# An antibody Fv against UPF0102 protein ENI55_00915

The starting design was an antibody Fv that sat across an N-terminal helix and a neighbouring strand of the bacterial UPF0102 protein ENI55_00915.

Target: MRFGRRAELLAALSLMLKGYRILRRRFKTSTGEIDLIARRGRLLIAVEVKARQTLGQAAEAVTPGQRARIVRALEVFIAARPDCARMDIRFDVMAVRPRCWPVHLKDAWRPDA

Starting design: VH: QVQLQESGPGLVKPSETLSLTCTVSGFSLSDDDAHWVRQAPGKGLEWLGVITDDGETNYNTPFTSRLTISVDTSKNQFSLKLSSVTAADTAVYYCAREWIFFLDHWGQGTLVTVSS VL: EIVLTQSPDFQSVTPKEKVTITCRASQSVEILFHWYQQKPDQSPKLLIKHAKLLESGIPSRFSGSGSGTDFTLTINSLEAEDAATYYCQQSNSGTWTFGQGTKLEIK

Co-folded model of the target and the binder:
Amino acid sequence: MRFGRRAELLAALSLMLKGYRILRRRFKTSTGEIDLIARRGRLLIAVEVKARQTLGQAAEAVTPGQRARIVRALEVFIAARPDCARMDIRFDVMAVRPRCWPVHLKDAWRPDA
Amino acid sequence: QVQLQESGPGLVKPSETLSLTCTVSGFSLSDDDAHWVRQAPGKGLEWLGVITDDGETNYNTPFTSRLTISVDTSKNQFSLKLSSVTAADTAVYYCAREWIFFLDHWGQGTLVTVSS
Amino acid sequence: EIVLTQSPDFQSVTPKEKVTITCRASQSVEILFHWYQQKPDQSPKLLIKHAKLLESGIPSRFSGSGSGTDFTLTINSLEAEDAATYYCQQSNSGTWTFGQGTKLEIK
Repeated sequence: MRFGRRAELLAALSLMLKGYRILRRRFKTSTGEIDLIARRGRLLIAVEVKARQTLGQAAEAVTPGQRARIVRALEVFIAARPDCARMDIRFDVMAVRPRCWPVHLKDAWRPDA
Repeated sequence: QVQLQESGPGLVKPSETLSLTCTVSGFSLSDDDAHWVRQAPGKGLEWLGVITDDGETNYNTPFTSRLTISVDTSKNQFSLKLSSVTAADTAVYYCAREWIFFLDHWGQGTLVTVSS
Repeated sequence: EIVLTQSPDFQSVTPKEKVTITCRASQSVEILFHWYQQKPDQSPKLLIKHAKLLESGIPSRFSGSGSGTDFTLTINSLEAEDAATYYCQQSNSGTWTFGQGTKLEIK
């Protein structure tokens, strides 16, 4: 079993235990992809999962180019789902280490206005 | 919508190979793990094995020498072959999709009878 | 291999009563533990995932609890349609296993 795949599944489980509903894994578009999309109430989050030792390293691993792709992919996701049109949006990062529970960085970055 | 459907012969002779196909829709086998589970008449559920999204397999210990699970991602199908069958292999065979460490969608099942 | 042992094997129950089914794992499965319902001639249906999380569309009279080795499925105020066989299942190891099943019938 691949570490990256297990890391993603453990991150998804961690979100479920916090009350999120996982809407999609590995959402892919021609212009970008998102590791996890989840909701909790009126909050919709796009989560990038990184195999790093610290949240700081995980946050740094999400480059400006990757951020732009994630934003575009989430726009595609929302466009196809009328129930998501009025939700609040947040971009999160989760750091996963071997044999450790995922650590969650909420609101890790914001799209430029 | 996630759907799974088993297909294959309902009758197999002893010593021959049982062969089933599961056709899936609403998800891609390149993205999610897929499992085979069986249930002998009047008995409990028995996990047979999994094929992962990267094509790796893991089989339940009693079946490691007889079971092959394979995938054709272009057809969104995965299959089960169980060799050298006996009457003990008579069961309803289910395919199922894994979502976050559990089986959230199951096929309707297909009965395979091993008889002369 | 992780063995799951359910109790009881069979229970005949009056409607509106509370039903408790237990499952014990031979070694810790943490919370990678789930409950399925199977009615006659139907496929299994997921009820409870990760020990306590109710699957969408499942009535709130179902609940799950436990972690590690000891798990419980509870049905508050049993309904006639709850007559079925219930299976526990673990996914903490590479080899997944099911309990032997608990059959519930209505008196």

Numbering runs sequentially along each chain. Acidic residues in heavy-chain CDR-H1 and CDR-H2 paired with target Arg2, Arg5, Arg25 and Arg26. CDR-H3 and the light chain covered a hydrophobic surface that included target Leu9, Leu13, Met16 and Leu17. All structures and binding effects described here, however plausible, were computed rather than measured.

## CDR-H2 and its neighbouring loops

Step 1 made heavy-chain Thr52Tyr and light-chain Asn92Ser/Gly94Asp, replacing residues that had no stable target contact. The combination was predicted to be beneficial and was carried forward. Heavy-chain Tyr52 rested against target Arg5, while light-chain Ser92 and Asp94 grazed target Arg6 and Met1, respectively. An aromatic ring suits arginine's flat charged group, but its contribution was not isolated.

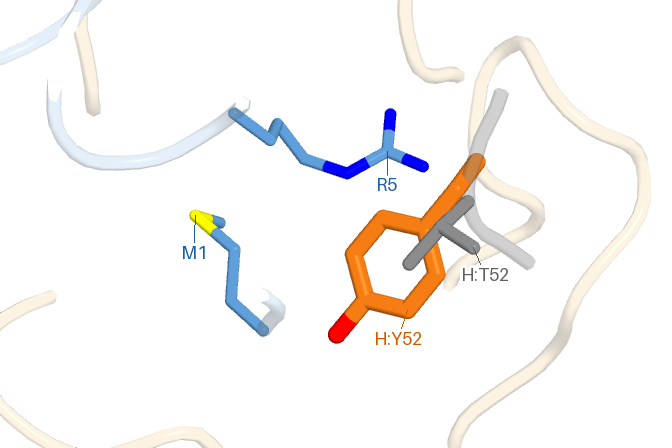
Heavy-chain Thr52Tyr is shown with the old side chain gray, the new one orange, and target Met1 and Arg5 blue. Only one of the repeated predictions is pictured each time, with dashes for its possible hydrogen bonds; the text counts only contacts that most of the models share.

Step 2 combined heavy-chain Tyr52Glu/Phe101Ile with light-chain Ile31Lys. The tyrosine had touched target Arg5, the phenylalanine target Leu9, Leu10 and Leu13, and the isoleucine target Leu17. The modelled interface deteriorated sharply, and the substitutions were dropped. No reliable pose emerged, though losing aromatic surface and placing a charge beside leucine were plausible costs.

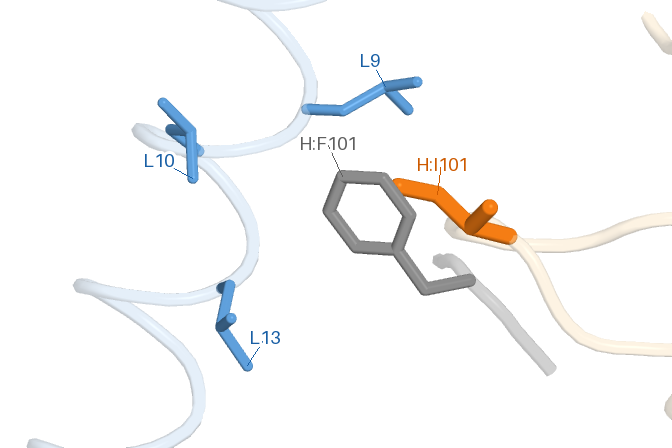
Heavy-chain Phe101Ile is shown with target Leu9, Leu10 and Leu13.

Step 3 tried heavy-chain Asp53Glu/Phe101Leu, where the aspartate had paired with target Arg5 and Arg26 and the ring had covered target Leu9, Leu10 and Leu13. The pair was predicted to be neutral and was not kept. Glutamate preserved the salt bridges, whereas leucine reached only target Leu9. A new backbone hydrogen bond from heavy-chain Trp99 to target Arg25 may have offset the lost packing.

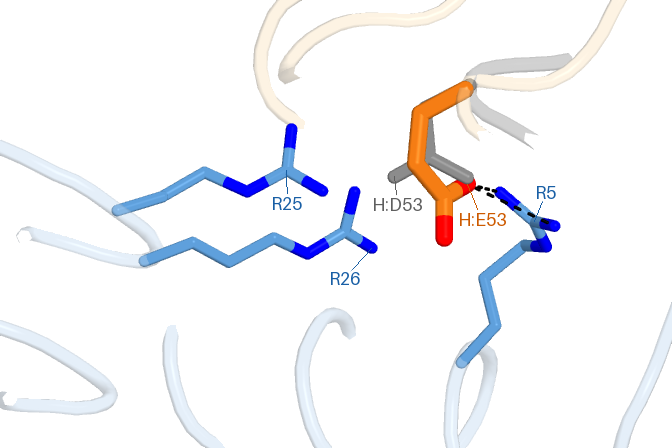
Heavy-chain Asp53Glu is shown with target Arg5, Arg25 and Arg26.

In step 4, heavy-chain Asp31Glu/Tyr52Gly replaced a salt-bridge partner of target Lys28 and the ring against target Arg5. This was expected to reduce affinity and was discarded. Glutamate paired with target Arg24 instead, and glycine made no lasting contact. Among other changes, heavy-chain Asp53 lost its bridge to target Arg5, suggesting that the ring had helped position that arginine.

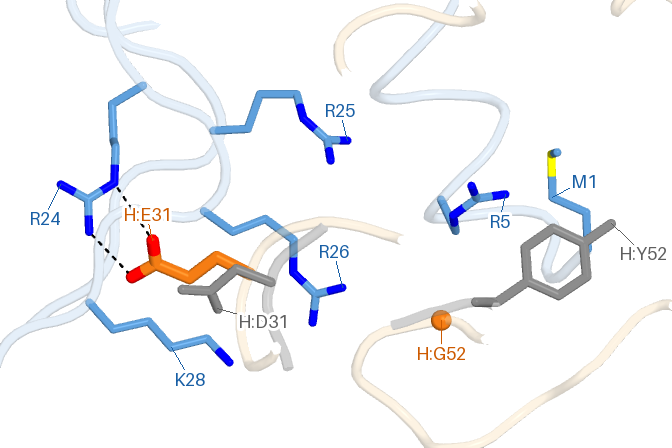
Heavy-chain Asp31Glu/Tyr52Gly is shown with target residues including Arg5, Arg24 and Lys28.

## The helix face and its borders

Step 5 introduced light-chain Ile31Val/Leu53Tyr at positions touching target Leu17 and Met16, respectively. The modelled interface deteriorated, so the step 1 design stood. Both new side chains lay against target Leu17, while heavy-chain Trp99 lost target Ile22 and heavy-chain Phe102 lost target Met16. The bulkier tyrosine may have shifted how the Fv sat.

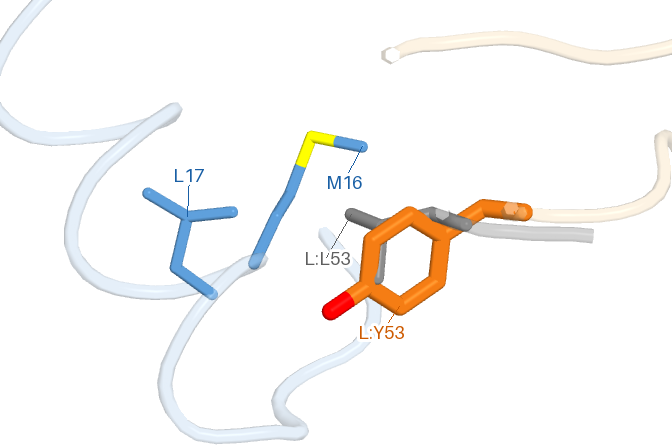
Light-chain Leu53Tyr is shown with target Met16 and Leu17.

Step 6 joined heavy-chain Tyr52Glu/Asp53Glu, at the contacts with target Arg5 and Arg26, to light-chain Lys49Arg, at a contact with target Met16. The set was predicted to be strongly deleterious and was rejected. The complex could not be placed with confidence. Since heavy-chain Asp53Glu had been tolerated in step 3, suspicion fell more on the other substitutions.

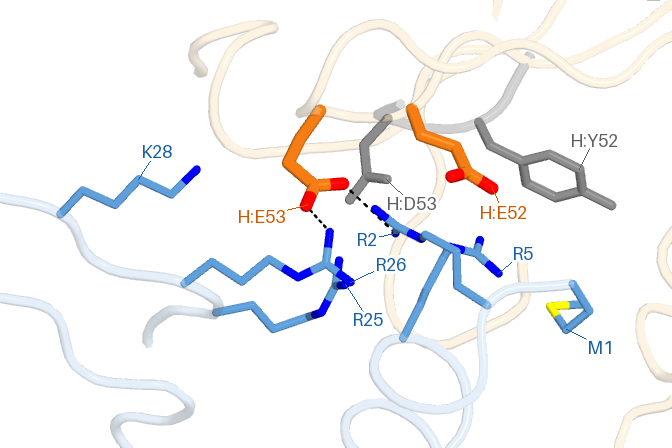
Heavy-chain Tyr52Glu/Asp53Glu is shown with target residues including Arg2, Arg5 and Arg26.

Step 7 made heavy-chain Ile100Trp/Phe101Trp. The isoleucine had nestled among target Ala12, Leu13, Met16 and Arg25, and the phenylalanine against the target's helix leucines. The pair was expected to reduce affinity greatly and was dropped. There was no dependable pose, but adjacent indole rings were probably too bulky for this space.

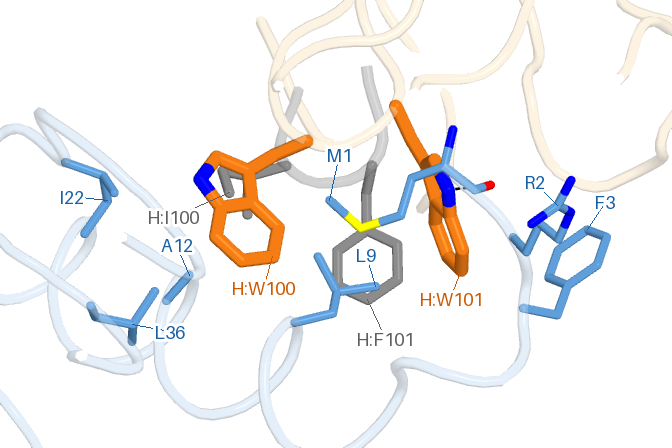
Heavy-chain Ile100Trp/Phe101Trp is shown with target residues including Leu9, Ala12 and Ile22.

Step 8, heavy-chain Asp31Glu/Phe101Leu, revisited the contacts with target Lys28 and the helix leucines. It was predicted to be neutral, leaving the best design so far unchanged. Glutamate again paired with target Arg24, and leucine touched only target Leu9. Heavy-chain Asp32 lost its bridge to target Arg25, while light-chain Asp94 gained a hydrogen bond to the target Met1 backbone. Tolerance of this glutamate pointed to the glycine as the likelier problem in step 4.

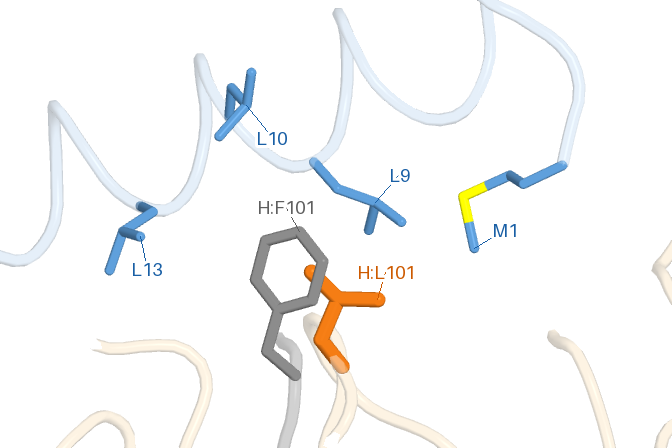
Heavy-chain Phe101Leu is shown with target Met1, Leu9, Leu10 and Leu13.

Step 9 tested light-chain Lys49Tyr/His50Val. Both original residues had leaned on target Met16, and the histidine also on target Leu13. The modelled interface deteriorated severely, and neither substitution was kept. Without a trustworthy pose, a poorer fit around the methionine remained only a possible explanation.

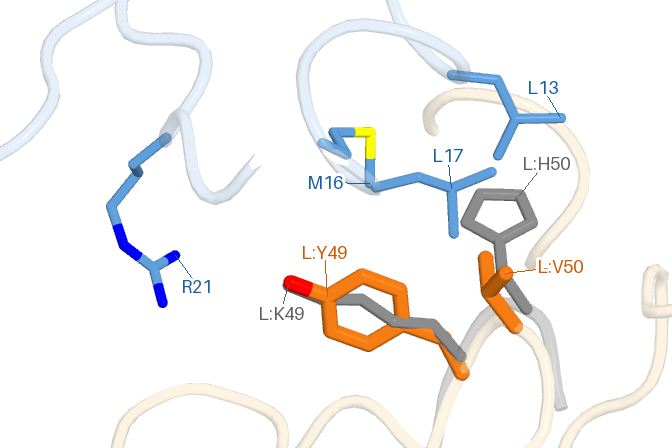
Light-chain Lys49Tyr/His50Val is shown with target Leu13, Met16, Leu17 and Arg21.

## CDR-L1 and the adjoining contacts

Step 10 paired heavy-chain Asn58Asp with light-chain Leu32Arg. The asparagine had made no consistent contact, and the leucine had only brushed target Leu13. The pair was expected to enhance affinity and gave the best design so far. The aspartate grazed target Met1, while the arginine lay near target Arg6, normally a repulsive arrangement. These contacts did not explain the gain, but a new salt bridge from light-chain Asp94 to target Arg6 may have contributed.

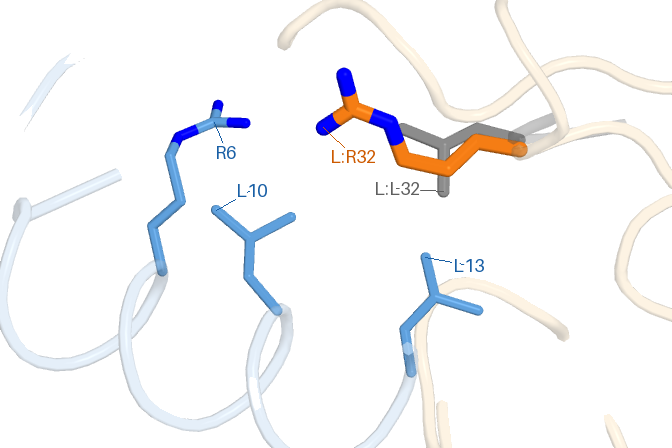
Light-chain Leu32Arg is shown with target Arg6, Leu10 and Leu13.

Step 11 made heavy-chain Trp99Thr/Phe102Ile and light-chain His50Trp. The original tryptophan had covered target Ile22, Arg24 and Arg25, the phenylalanine target Met16, and the histidine target Leu13 and Met16. Predicted to be highly deleterious, the set was discarded. No convincing pose was found; removing large rings while enlarging another may have spoiled the fit to both strand and helix.

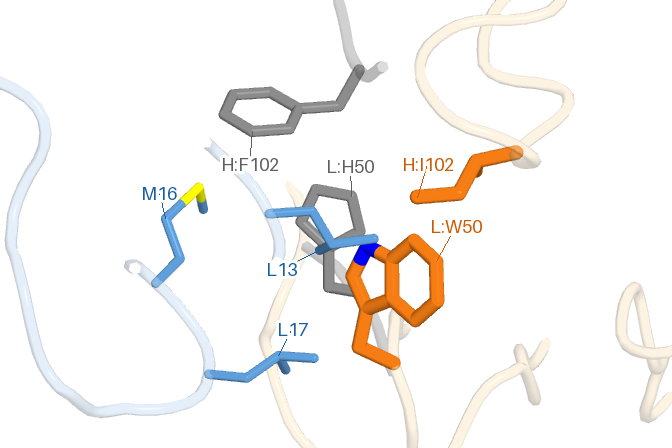
Light-chain His50Trp and heavy-chain Phe102Ile are shown with target Leu13, Met16 and Leu17.

Step 12 combined heavy-chain Asp32Ser, at a salt bridge to target Arg25, with light-chain Ile31Val, against target Leu13 and Leu17. The modelled interface improved, and both substitutions were carried forward. Serine made no stable contact and valine only skimmed the leucines, but heavy-chain Asp53 took over the pairing with target Arg25. Less crowding among acidic side chains may have helped. The same valine had appeared in step 5, so it was not clearly beneficial itself.

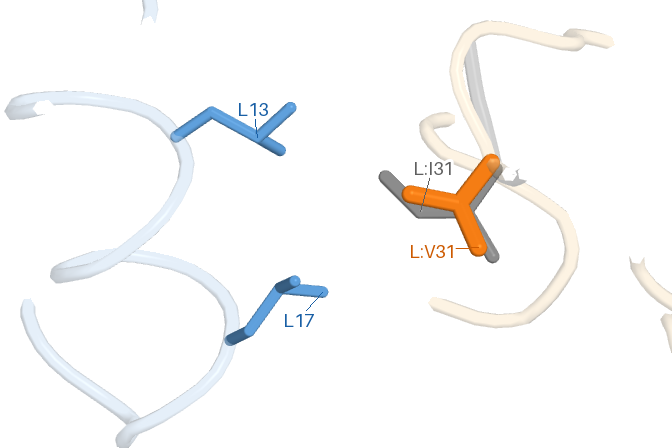
Light-chain Ile31Val is shown with target Leu13 and Leu17.

## CDR-H3 and CDR-H2

Step 13 introduced heavy-chain Phe101Ile/Phe102Tyr, altering the rings on the target's helix leucines and Met16, respectively. It was expected to reduce affinity substantially and was rejected. Tyrosine still touched target Met16, but isoleucine reached only target Leu9. Heavy-chain Ile100 lost target Leu13, and heavy-chain Asp53 lost target Arg25. Because leucine had been tolerated at heavy-chain position 101, isoleucine's branching near the backbone or tyrosine's hydroxyl may have been responsible.

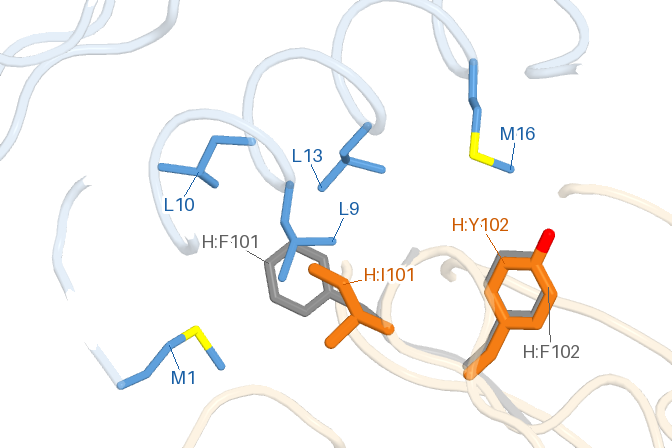
Heavy-chain Phe101Ile/Phe102Tyr is shown with target Met1, Leu9, Leu10, Leu13 and Met16.

Step 14 made heavy-chain Tyr52Asn/Ile100Met and light-chain Ser92Thr. The tyrosine had contacted target Met1 and Arg5, the isoleucine target Ala12, Leu13, Met16, Ile22 and Arg25, and the serine, faintly, target Arg6. The modelled interface deteriorated greatly, and the set was dropped. The pose was uncertain, but the lost ring and methionine's flexibility could each have loosened the packing.

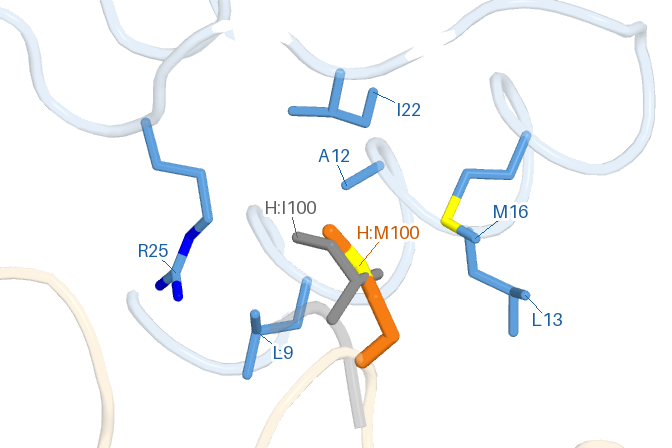
Heavy-chain Ile100Met is shown with target Leu9, Ala12, Leu13, Met16, Ile22 and Arg25.

Step 15 tried heavy-chain Tyr52Arg/Asp53Ser/Leu103Phe. The tyrosine had touched target Met1 and Arg5, the aspartate had bridged target Arg5, Arg25 and Arg26, and the leucine had no regular target partner. The set was predicted to be deleterious and was not kept. Arginine lay against the like-charged target Arg5, serine merely brushed that residue, and phenylalanine stayed out of contact. Repulsion and lost salt bridges were the likely costs.

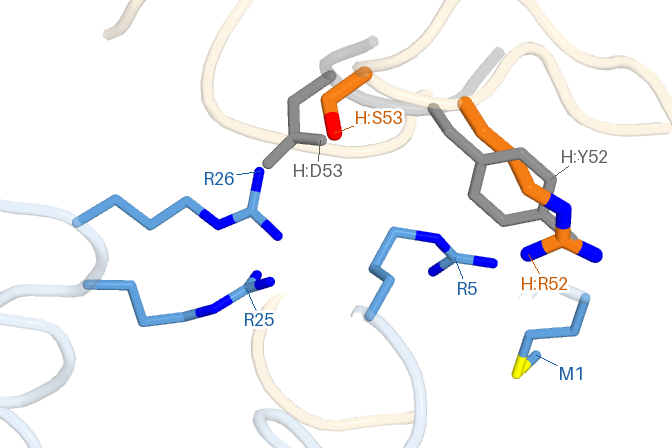
Heavy-chain Tyr52Arg/Asp53Ser is shown with target Met1, Arg5, Arg25 and Arg26.

Step 16 combined heavy-chain Tyr52Arg/Ile100Glu with light-chain Arg32Gly. The tyrosine had lain on target Met1 and Arg5, the isoleucine between the target's helix and strand, and the arginine on target Leu13 near Arg6. This was expected to reduce affinity sharply and was discarded. No reliable pose resulted, although placing glutamate in a largely hydrophobic site was a plausible penalty.

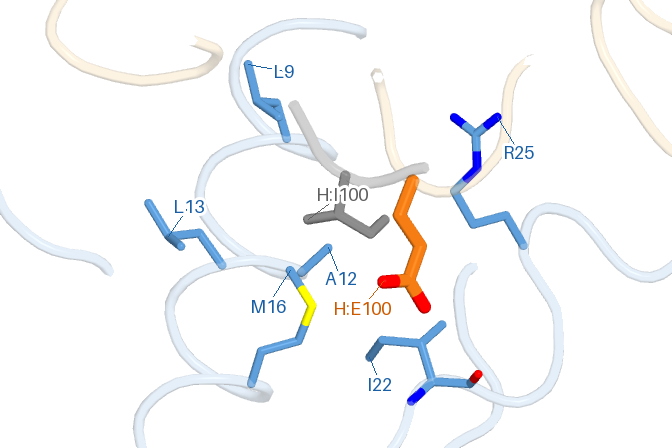
Heavy-chain Ile100Glu is shown with target Leu9, Ala12, Leu13, Met16, Ile22 and Arg25.

## The whole interface

The best design overall came from step 12 and carried heavy-chain Asp32Ser/Thr52Tyr/Asn58Asp and light-chain Ile31Val/Leu32Arg/Asn92Ser/Gly94Asp. Its interface was modelled with confidence and predicted to be far better than the starting one.

Final design: VH: QVQLQESGPGLVKPSETLSLTCTVSGFSLSDSDAHWVRQAPGKGLEWLGVIYDDGETDYNTPFTSRLTISVDTSKNQFSLKLSSVTAADTAVYYCAREWIFFLDHWGQGTLVTVSS VL: EIVLTQSPDFQSVTPKEKVTITCRASQSVEVRFHWYQQKPDQSPKLLIKHAKLLESGIPSRFSGSGSGTDFTLTINSLEAEDAATYYCQQSSSDTWTFGQGTKLEIK

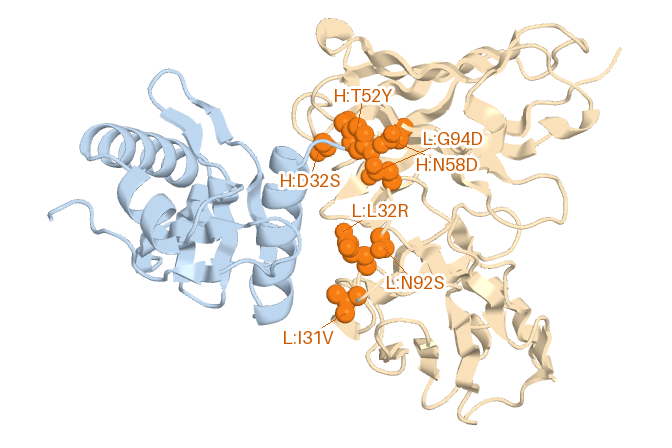
The final complex is shown with the target pale blue, the binder pale orange, and side chains that differ from the start as orange spheres.

The predictions favored a closely fitted hydrophobic centre: heavy-chain Trp99 on the target strand, Ile100 between strand and helix, and Phe101 on the helix leucines, where leucine was also tolerated. Heavy-chain Phe102 and light-chain Lys49, His50 and Leu53 surrounded target Met16.

Around that centre, they favored an aromatic heavy-chain Tyr52 against target Arg5, with acidic partners for the target's arginines at heavy-chain positions 31, 33, 53 and 54 and light-chain position 94. Acid was not needed everywhere, since the best design had serine at heavy-chain position 32. Although substitutions were always assessed in groups, the predictions argued against removing the ring at heavy-chain position 52, adding bulk or charge at heavy-chain position 100, and reshaping the side chains around target Met16.